# Mutational analysis of an antibody Fv designed against a Rieske domain protein

The target is a Rieske domain-containing protein from an unclassified member of the candidate division Zixibacteria; the sequence used may represent a single domain.

Target sequence: MADYKVAKLGEVPPGKTKIVTAGKKELVLCNIEGVYYCIDNVCTHDEGPLGEGVLEGDVIECPRHGAQFKVTTGEVVLMPAVVPIATYPVRLQGDQITVTLEG

Starting Fv: VH: QITLKESGPTLVKPTQTLTLTCTVSGFSLTEHSVNWIRQPPGKALEWLGVIGFDGSTNYNAAFMSRLTITKDNSKNQVVLTMNNMDPVDTATYYCARFEYRRRNYYFAYWGQGTLVTVSS VL: DIQMTQSPSSLSASVGDRVTITCKASQDISEYLAWYQQKPGKAPKLLIYDADSLETGVPDRFSGSGYGTDFTFTISSLQPEDIATYFCQQIFVVSFTFGQGTKLEIK

Predicted structure:
Amino acid sequence: MADYKVAKLGEVPPGKTKIVTAGKKELVLCNIEGVYYCIDNVCTHDEGPLGEGVLEGDVIECPRHGAQFKVTTGEVVLMPAVVPIATYPVRLQGDQITVTLEG
Amino acid sequence: QITLKESGPTLVKPTQTLTLTCTVSGFSLTEHSVNWIRQPPGKALEWLGVIGFDGSTNYNAAFMSRLTITKDNSKNQVVLTMNNMDPVDTATYYCARFEYRRRNYYFAYWGQGTLVTVSS
Amino acid sequence: DIQMTQSPSSLSASVGDRVTITCKASQDISEYLAWYQQKPGKAPKLLIYDADSLETGVPDRFSGSGYGTDFTFTISSLQPEDIATYFCQQIFVVSFTFGQGTKLEIK
Repeated sequence: MADYKVAKLGEVPPGKTKIVTAGKKELVLCNIEGVYYCIDNVCTHDEGPLGEGVLEGDVIECPRHGAQFKVTTGEVVLMPAVVPIATYPVRLQGDQITVTLEG
Repeated sequence: QITLKESGPTLVKPTQTLTLTCTVSGFSLTEHSVNWIRQPPGKALEWLGVIGFDGSTNYNAAFMSRLTITKDNSKNQVVLTMNNMDPVDTATYYCARFEYRRRNYYFAYWGQGTLVTVSS
Repeated sequence: DIQMTQSPSSLSASVGDRVTITCKASQDISEYLAWYQQKPGKAPKLLIYDADSLETGVPDRFSGSGYGTDFTFTISSLQPEDIATYFCQQIFVVSFTFGQGTKLEIK
């Protein structure tokens, strides 16, 4: 398990997302109504960049074919995806946002 | 119609634990977060923390050592627990909910508030 | 935490007067600022969001402006029912902080 500082608190206001890097992985940091979540940037259907998609509530939509995933659990909400995306624990330390990989 | 309502004791002695309940209506706790905010008499509002729709929390660092927010989705209740109350914690306590406005979220829905007095 | 500083802390004005209240953030918060009205014994009411956007049902005599760190709230022609405390709030980063408020009274 490794912790990565991926952003500062001011970089992701409520309702916004940011593509961030943790080690060799590209992730999406999401702020949903004041709470932070983190997922893979790679859509399981077509490897599309989820961080370029639309976040509505807790659901993010892949910009390529519109597969939808719950950010909180990674579960598929709308096909064409059938495989959940990975989620990663987020921890706040001062003004730093930290993501744990291998979780 | 979206409503939030705070309930609990109005008087607490120093060192005691405060427990307040926010009962919500018109929305699901699985679809929205709920925030606790307090206002000491004559002073600025202070954001205390938030519980997300999956139960994840985020707390104001100044209070996090003695603050816990929990919820029961089936009862439409969000519970604030604050340990080791002190007279400086005398305040009106509100629960509030974000609402989306054009691009961003703002506190559009507030409970009526409940005054909690901490005195010996 | 981002500190929100309002000016003035209290204000007395006549019906029909133009009222201006300022709010300064200790760091750049872009447009992520709200203005609230709070009457005695009542919960805050959202008036302005995104620094300059009027909430539905709020009279158009209320307005806001600003970006970054300096924000202004204006009542173009004060009415008797506008007696309240007004305060700003940043929604840029947790902890979401509020200005100390401006108490508005009618002369």

The site comprises target residues L9 to K16, the strands and turn from I32 to Y37, and the loops around D58 and T72. Antibody residues carry the prefix H: (heavy chain) or L: (light chain), and unprefixed residues belong to the target. Numbering is sequential along each chain.

All structures and binding outcomes described here are computational estimates, and none has been measured. Each trial mutates, and is compared with, the parent sequence, meaning the best design up to that point.

## 1. H:N58Q and H:Y105R

H:N58, in CDR-H2, hydrogen-bonds to the backbone of G34, and H:Y105, in CDR-H3, lies against P14, G15 and E33. Replacing them with glutamine and arginine is strongly disfavored by the calculation, and the parent sequence is retained.

The variant cannot be placed reliably on the target. A longer amide may overshoot the backbone, and arginine may substitute poorly for a flat ring over proline and glycine, but the effects are not separable.

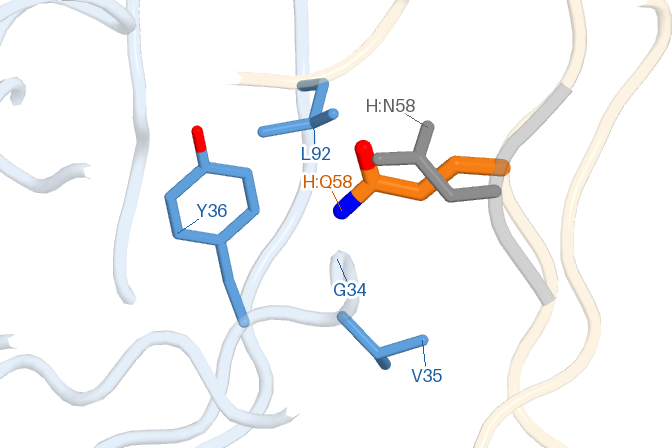
H:N58Q overlaid on the parent pose near target G34, V35, Y36 and L92, with the old side chain in gray, the new one in orange and target residues in blue. The close-ups each come from a single predicted structure, whose polar contacts are dashed; the text follows the consensus of the predictions, so the two can differ.

## 2. L:Y32F

This mutation removes the hydroxyl from a CDR-L1 tyrosine that rests on P13. By the model, the variant is far less likely to bind, and it is discarded.

No dependable complex is predicted. The hydroxyl appears to matter, although the parent's contacts do not explain why, since phenylalanine could in principle pack similarly.

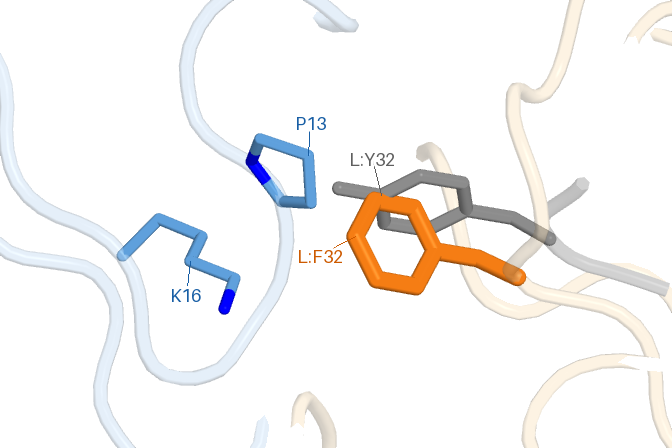
L:Y32F with target P13 and K16.

## 3. H:V50Y and L:V93L

Two valines are enlarged: H:V50 in CDR-H2, which touches V35, and L:V93 in CDR-L3, which touches L9 and G10. The calculation disfavors the pair by a wide margin, so neither is kept.

The binding geometry is too uncertain to assign new contacts. One or both positions may lack room for a larger side chain.

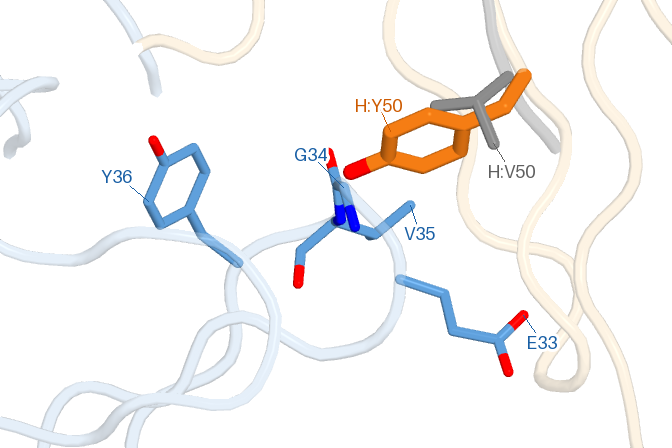
H:V50Y overlaid on the parent pose, with target E33, G34, V35 and Y36.

## 4. H:F98N and L:V93N

Asparagine replaces both H:F98, a CDR-H3 residue lying against E33, and L:V93, beside L9 and G10. Binding becomes much less likely, by the model, and the parent sequence stands.

The prediction does not settle on a trustworthy arrangement. Exchanging nonpolar packing for amides that need hydrogen-bond partners could be costly at either position.

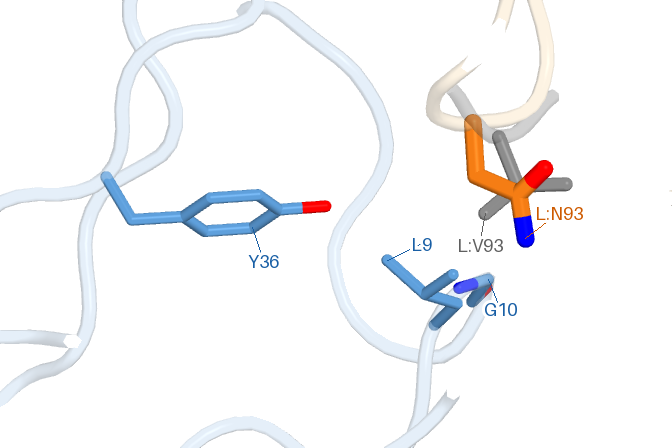
L:V93N with target L9, G10 and Y36.

## 5. H:S56L and H:R103Y

H:S56, in CDR-H2, only grazes V35 and Y37, while H:R103, in CDR-H3, hydrogen-bonds to K16 through its own backbone. With leucine and tyrosine in their places, the design is about as likely to bind as before, by the model. The parent sequence is unchanged.

H:L56 now contacts Y37, without evident benefit to the pair. H:Y103 preserves the bond to K16, probably because a main-chain interaction depends little on the side chain.

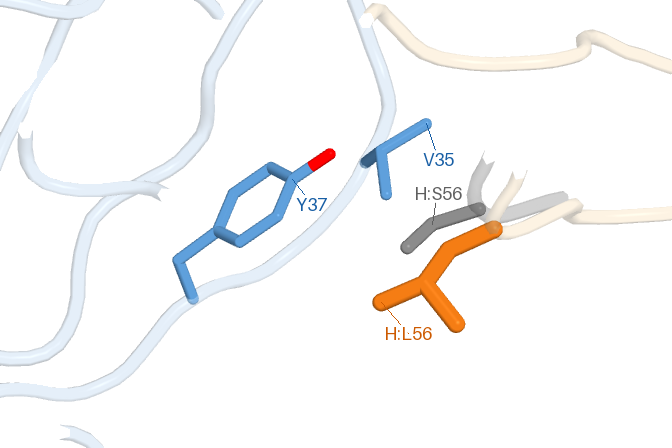
H:S56L with target V35 and Y37.

## 6. H:F53M and L:E31D

Methionine replaces H:F53, which sits against I32 and D58 from CDR-H2, and aspartate replaces L:E31, a CDR-L1 residue with no persistent target contact. The combination is favored by the calculation and becomes the parent sequence.

H:M53 retains I32 and D58 and, in this structure, also reaches E33, while L:D31 remains disengaged. A flexible side chain may fit this partly polar surface better than a rigid ring, though an indirect contribution from L:E31D cannot be excluded.

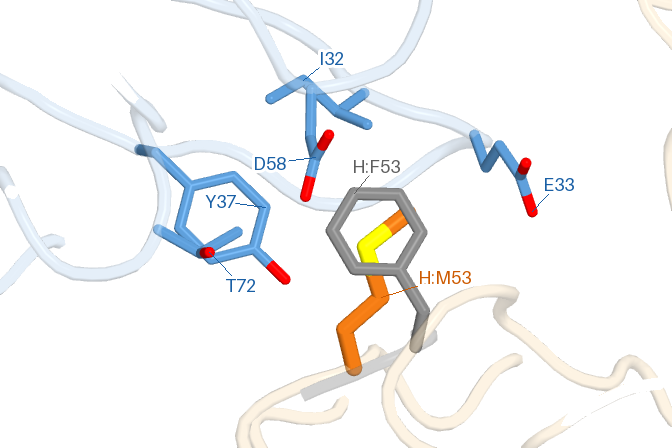
H:F53M with target I32, E33, Y37, D58 and T72.

## 7. H:H32R and L:F92L

H:H32, in CDR-H1, touches and hydrogen-bonds to E33, and L:F92, in CDR-L3, covers G10 and P13. Changing them to arginine and leucine makes binding more likely, by the model, and both mutations are carried forward.

H:R32 forms a salt bridge with E33, and L:L92 keeps the phenylalanine's partners. Relative to the parent, H:D54 gains packing against T72, whereas L:V93 loses G10 and L:V94 loses L9. Charge pairing is a plausible source of the gain, but neither mutation is tested alone.

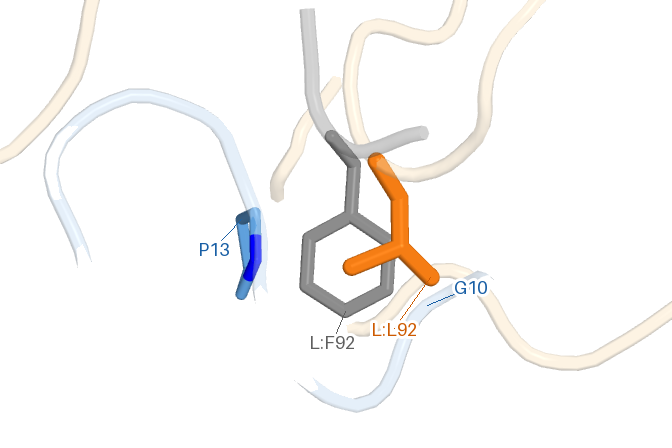
L:F92L with target G10 and P13.

## 8. H:D54Q and H:Y105N

H:D54, in CDR-H2, hydrogen-bonds to Y37 and lies against Y37 and T72. It becomes glutamine, while the H:Y105 ring over P14, G15 and E33 gives way to asparagine. This variant is heavily disfavored by the calculation and is dropped.

H:Q54 leaves Y37 and contacts T72 and T73, and H:N105 scarcely reaches the tyrosine's partners. H:S33 now packs against E33 but loses its bond to that residue's backbone, and H:V50 loses a contact it has with G34 in the parent. Both mutations remove interactions, so both may contribute.

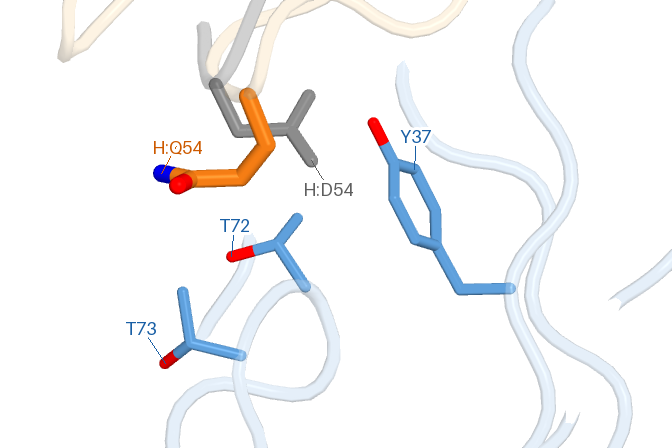
H:D54Q with target Y37, T72 and T73.

## 9. H:N58V and L:L92W

Valine removes the H:N58 amide that bonds to the G34 backbone, and tryptophan enlarges L:L92, next to G10 and P13. By the model, the result is less likely to bind than the parent sequence, which is kept.

H:V58 trades the hydrogen bond for packing against target V35 and L92, and L:W92 touches only P13. L:V93 and L:V94 recover G10 and L9, respectively. However, H:S33 loses its bond to the E33 backbone, H:V50 loses G34 and H:D54 loses T72. The added nonpolar contacts apparently do not offset these losses.

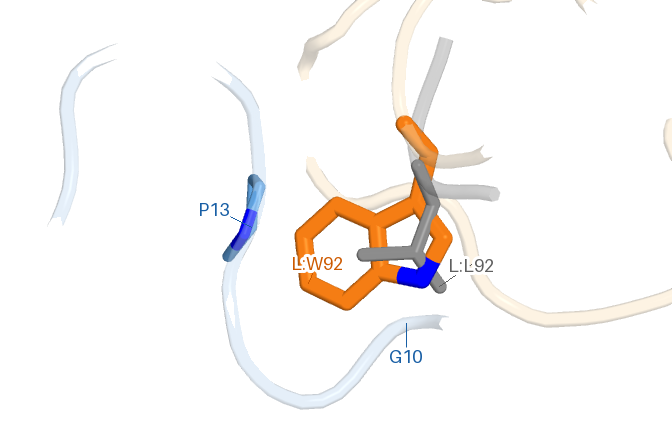
L:L92W with target G10 and P13.

## 10. H:Y100K

Lysine replaces H:Y100, a CDR-H3 residue that makes no consistent contact with the target. The calculation favors this single mutation, and it joins the parent sequence.

H:K100 makes only marginal contact with E56, and no salt bridge is assigned. Longer-range attraction to the acidic region around E56 and D58 could account for the improvement.

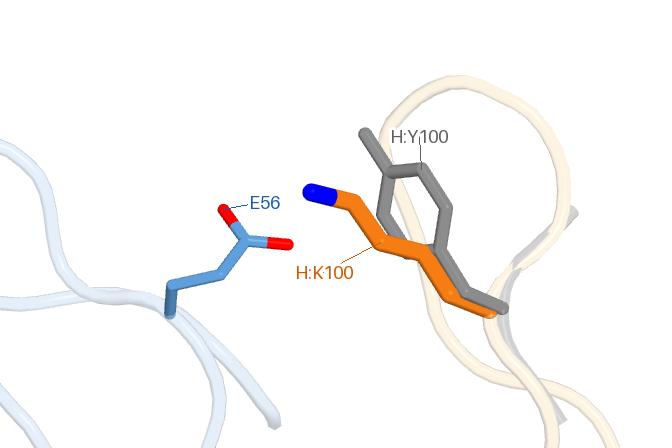
H:Y100K with target E56.

## 11. H:D54S and H:S56T

H:D54, which engages Y37 and T72, is shortened to serine, and H:S56, at the fringe of V35 and Y37, becomes threonine. The pair is disfavored by the calculation and is not adopted.

H:S54 still touches and hydrogen-bonds to Y37 but no longer reaches T72, while H:T56 rests on V35. The Y37 bond alone thus seems insufficient: the T72 contact or aspartate's charge may matter, or the threonine may carry its own cost.

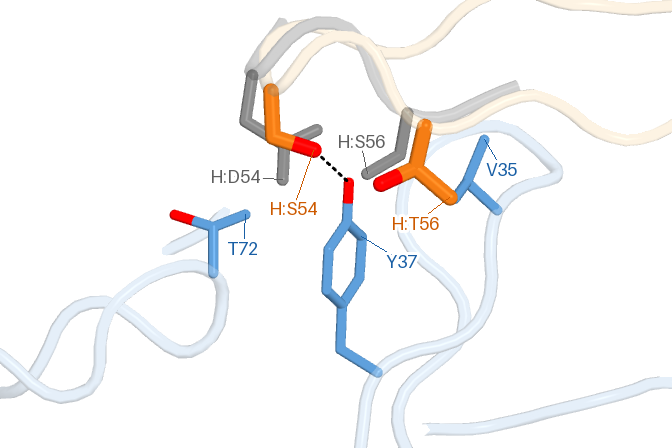
H:D54S and H:S56T with target V35, Y37 and T72.

## 12. H:F98E and H:K100Y

Glutamate replaces H:F98 against E33, and H:K100, near E56, reverts to tyrosine. The model rates this design far less likely to bind, leaving the parent sequence in place.

H:E98 still abuts E33, and H:Y100 has no stable partner. H:S33 exchanges its bond to the E33 backbone for packing, H:V50 loses G34 and H:D54 loses T72. The reversion presumably forfeits the gain of trial 10, and repulsion between adjacent carboxylates probably adds to the penalty.

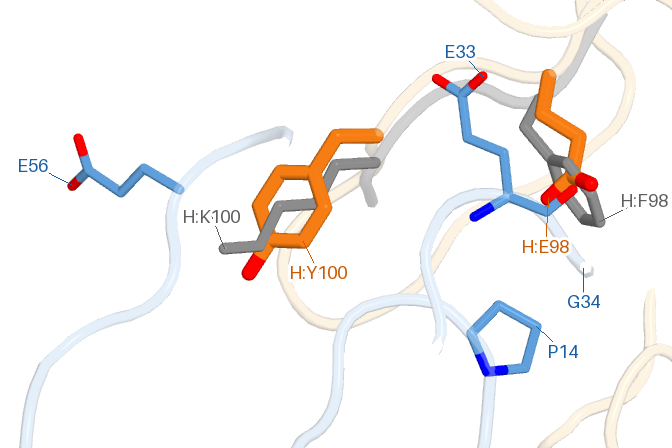
H:F98E and H:K100Y with target P14, E33, G34 and E56.

## 13. H:R32S and L:Y32S

Serine replaces both H:R32, the salt-bridge partner of E33, and L:Y32, the ring on P13. The calculation disfavors the change, and both parent residues stay.

H:S32 only brushes E33, and L:S32 has no lasting target contact. H:S33 again packs against E33 while losing the bond to its backbone, and H:N104 loses its hydrogen bond to K16. Serine is probably too short to do either original job.

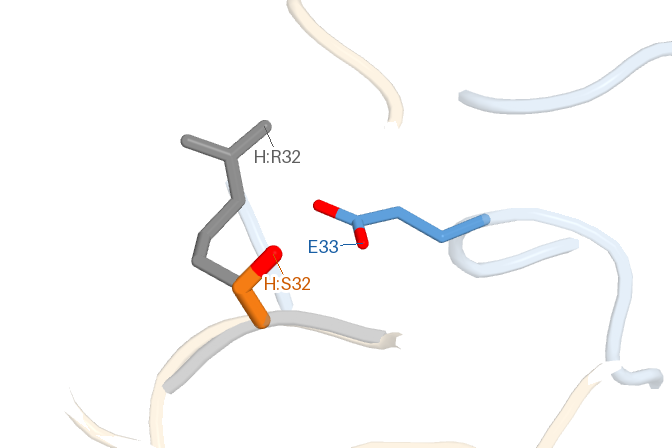
H:R32S with target E33.

## 14. H:R32H and H:M53P

H:R32, paired with E33, returns to histidine, while proline replaces H:M53 against I32 and D58. Binding is less likely, by the model, and the variant is set aside.

H:H32 touches and hydrogen-bonds to E33 without a salt bridge. H:P53 gives up I32 and D58 and merely skims Y37, although H:F98 gains contact with P14. Lost charge pairing, lost packing or proline's constraint on the loop could each contribute.

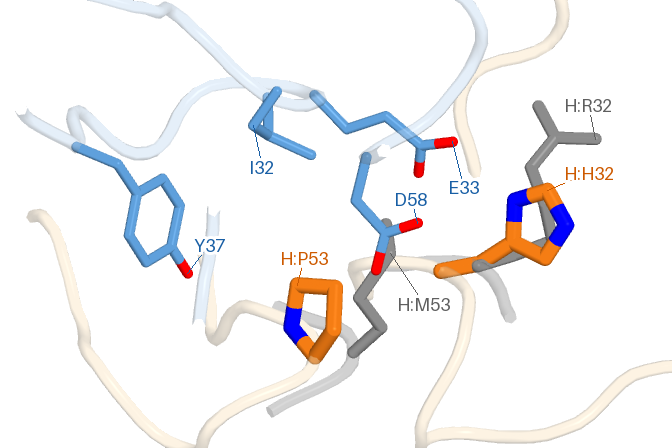
H:M53P and H:R32H with target I32, E33, Y37 and D58.

## 15. H:D54F

Phenylalanine replaces the aspartate that hydrogen-bonds to Y37 and contacts Y37 and T72. This mutation is strongly disfavored by the calculation and is not retained.

Like glutamine in trial 8, H:F54 contacts T72 and T73 and loses Y37. Together with the milder loss for the serine-containing variant, this suggests that the position suits a short polar side chain able to bond to Y37 while reaching T72.

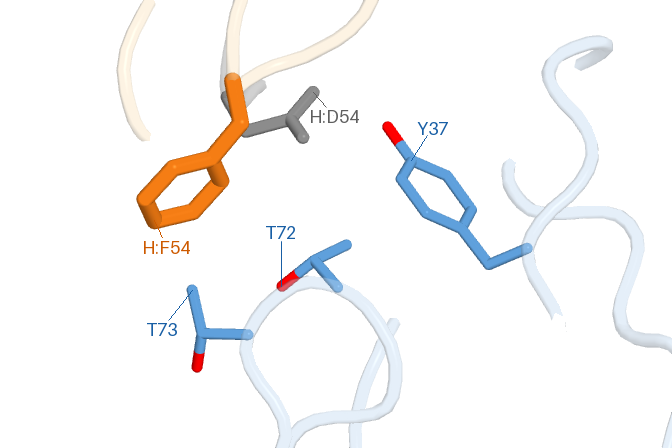
H:D54F with target Y37, T72 and T73.

## Final design and target preferences

The best design is the one from trial 10, carrying H:H32R, H:F53M, H:Y100K, L:E31D and L:F92L. By the model, it is far more likely to bind than the starting Fv, and its interface is predicted with confidence.

Final Fv: VH: QITLKESGPTLVKPTQTLTLTCTVSGFSLTERSVNWIRQPPGKALEWLGVIGMDGSTNYNAAFMSRLTITKDNSKNQVVLTMNNMDPVDTATYYCARFEKRRRNYYFAYWGQGTLVTVSS VL: DIQMTQSPSSLSASVGDRVTITCKASQDISDYLAWYQQKPGKAPKLLIYDADSLETGVPDRFSGSGYGTDFTFTISSLQPEDIATYFCQQILVVSFTFGQGTKLEIK

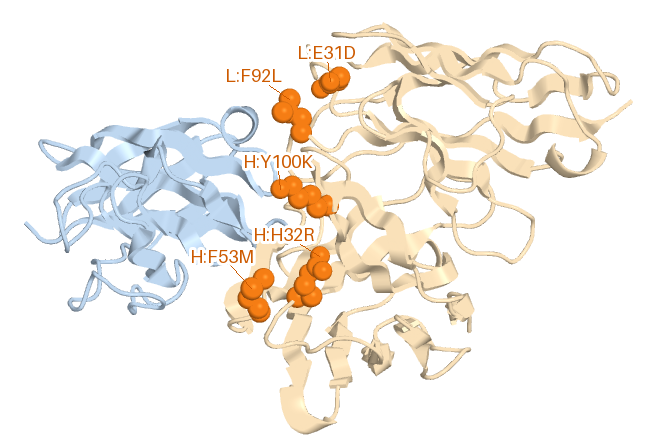
The final complex, with the target in pale blue, the binder in pale orange and side chains that differ from the start as orange spheres.

The predictions favor a heavy chain that surrounds the E33–G34 turn, with arginine at H:32 for a salt bridge, hydrogen bonds from H:S33 and H:N58, and nonpolar packing from H:V50 and H:F98. Alongside, they favor a flexible methionine at H:53 against I32 and D58, aspartate at H:54 against Y37 and T72, and lysine at H:100 near E56. On the L9–K16 stretch, the preferred design places the rings of L:Y32, L:F96 and H:Y105 over the prolines, uses aliphatic residues at L:92 and L:93, and holds K16 through H:N104 and the backbone of H:103.

Single mutations argue most directly against removing the L:Y32 hydroxyl or placing a bulky hydrophobe at H:54. With less certainty, the paired mutations argue against an acid at H:98, proline at H:53, larger residues at H:50, L:92 or L:93, and loss of the H:N58 hydrogen bond or the H:Y105 ring.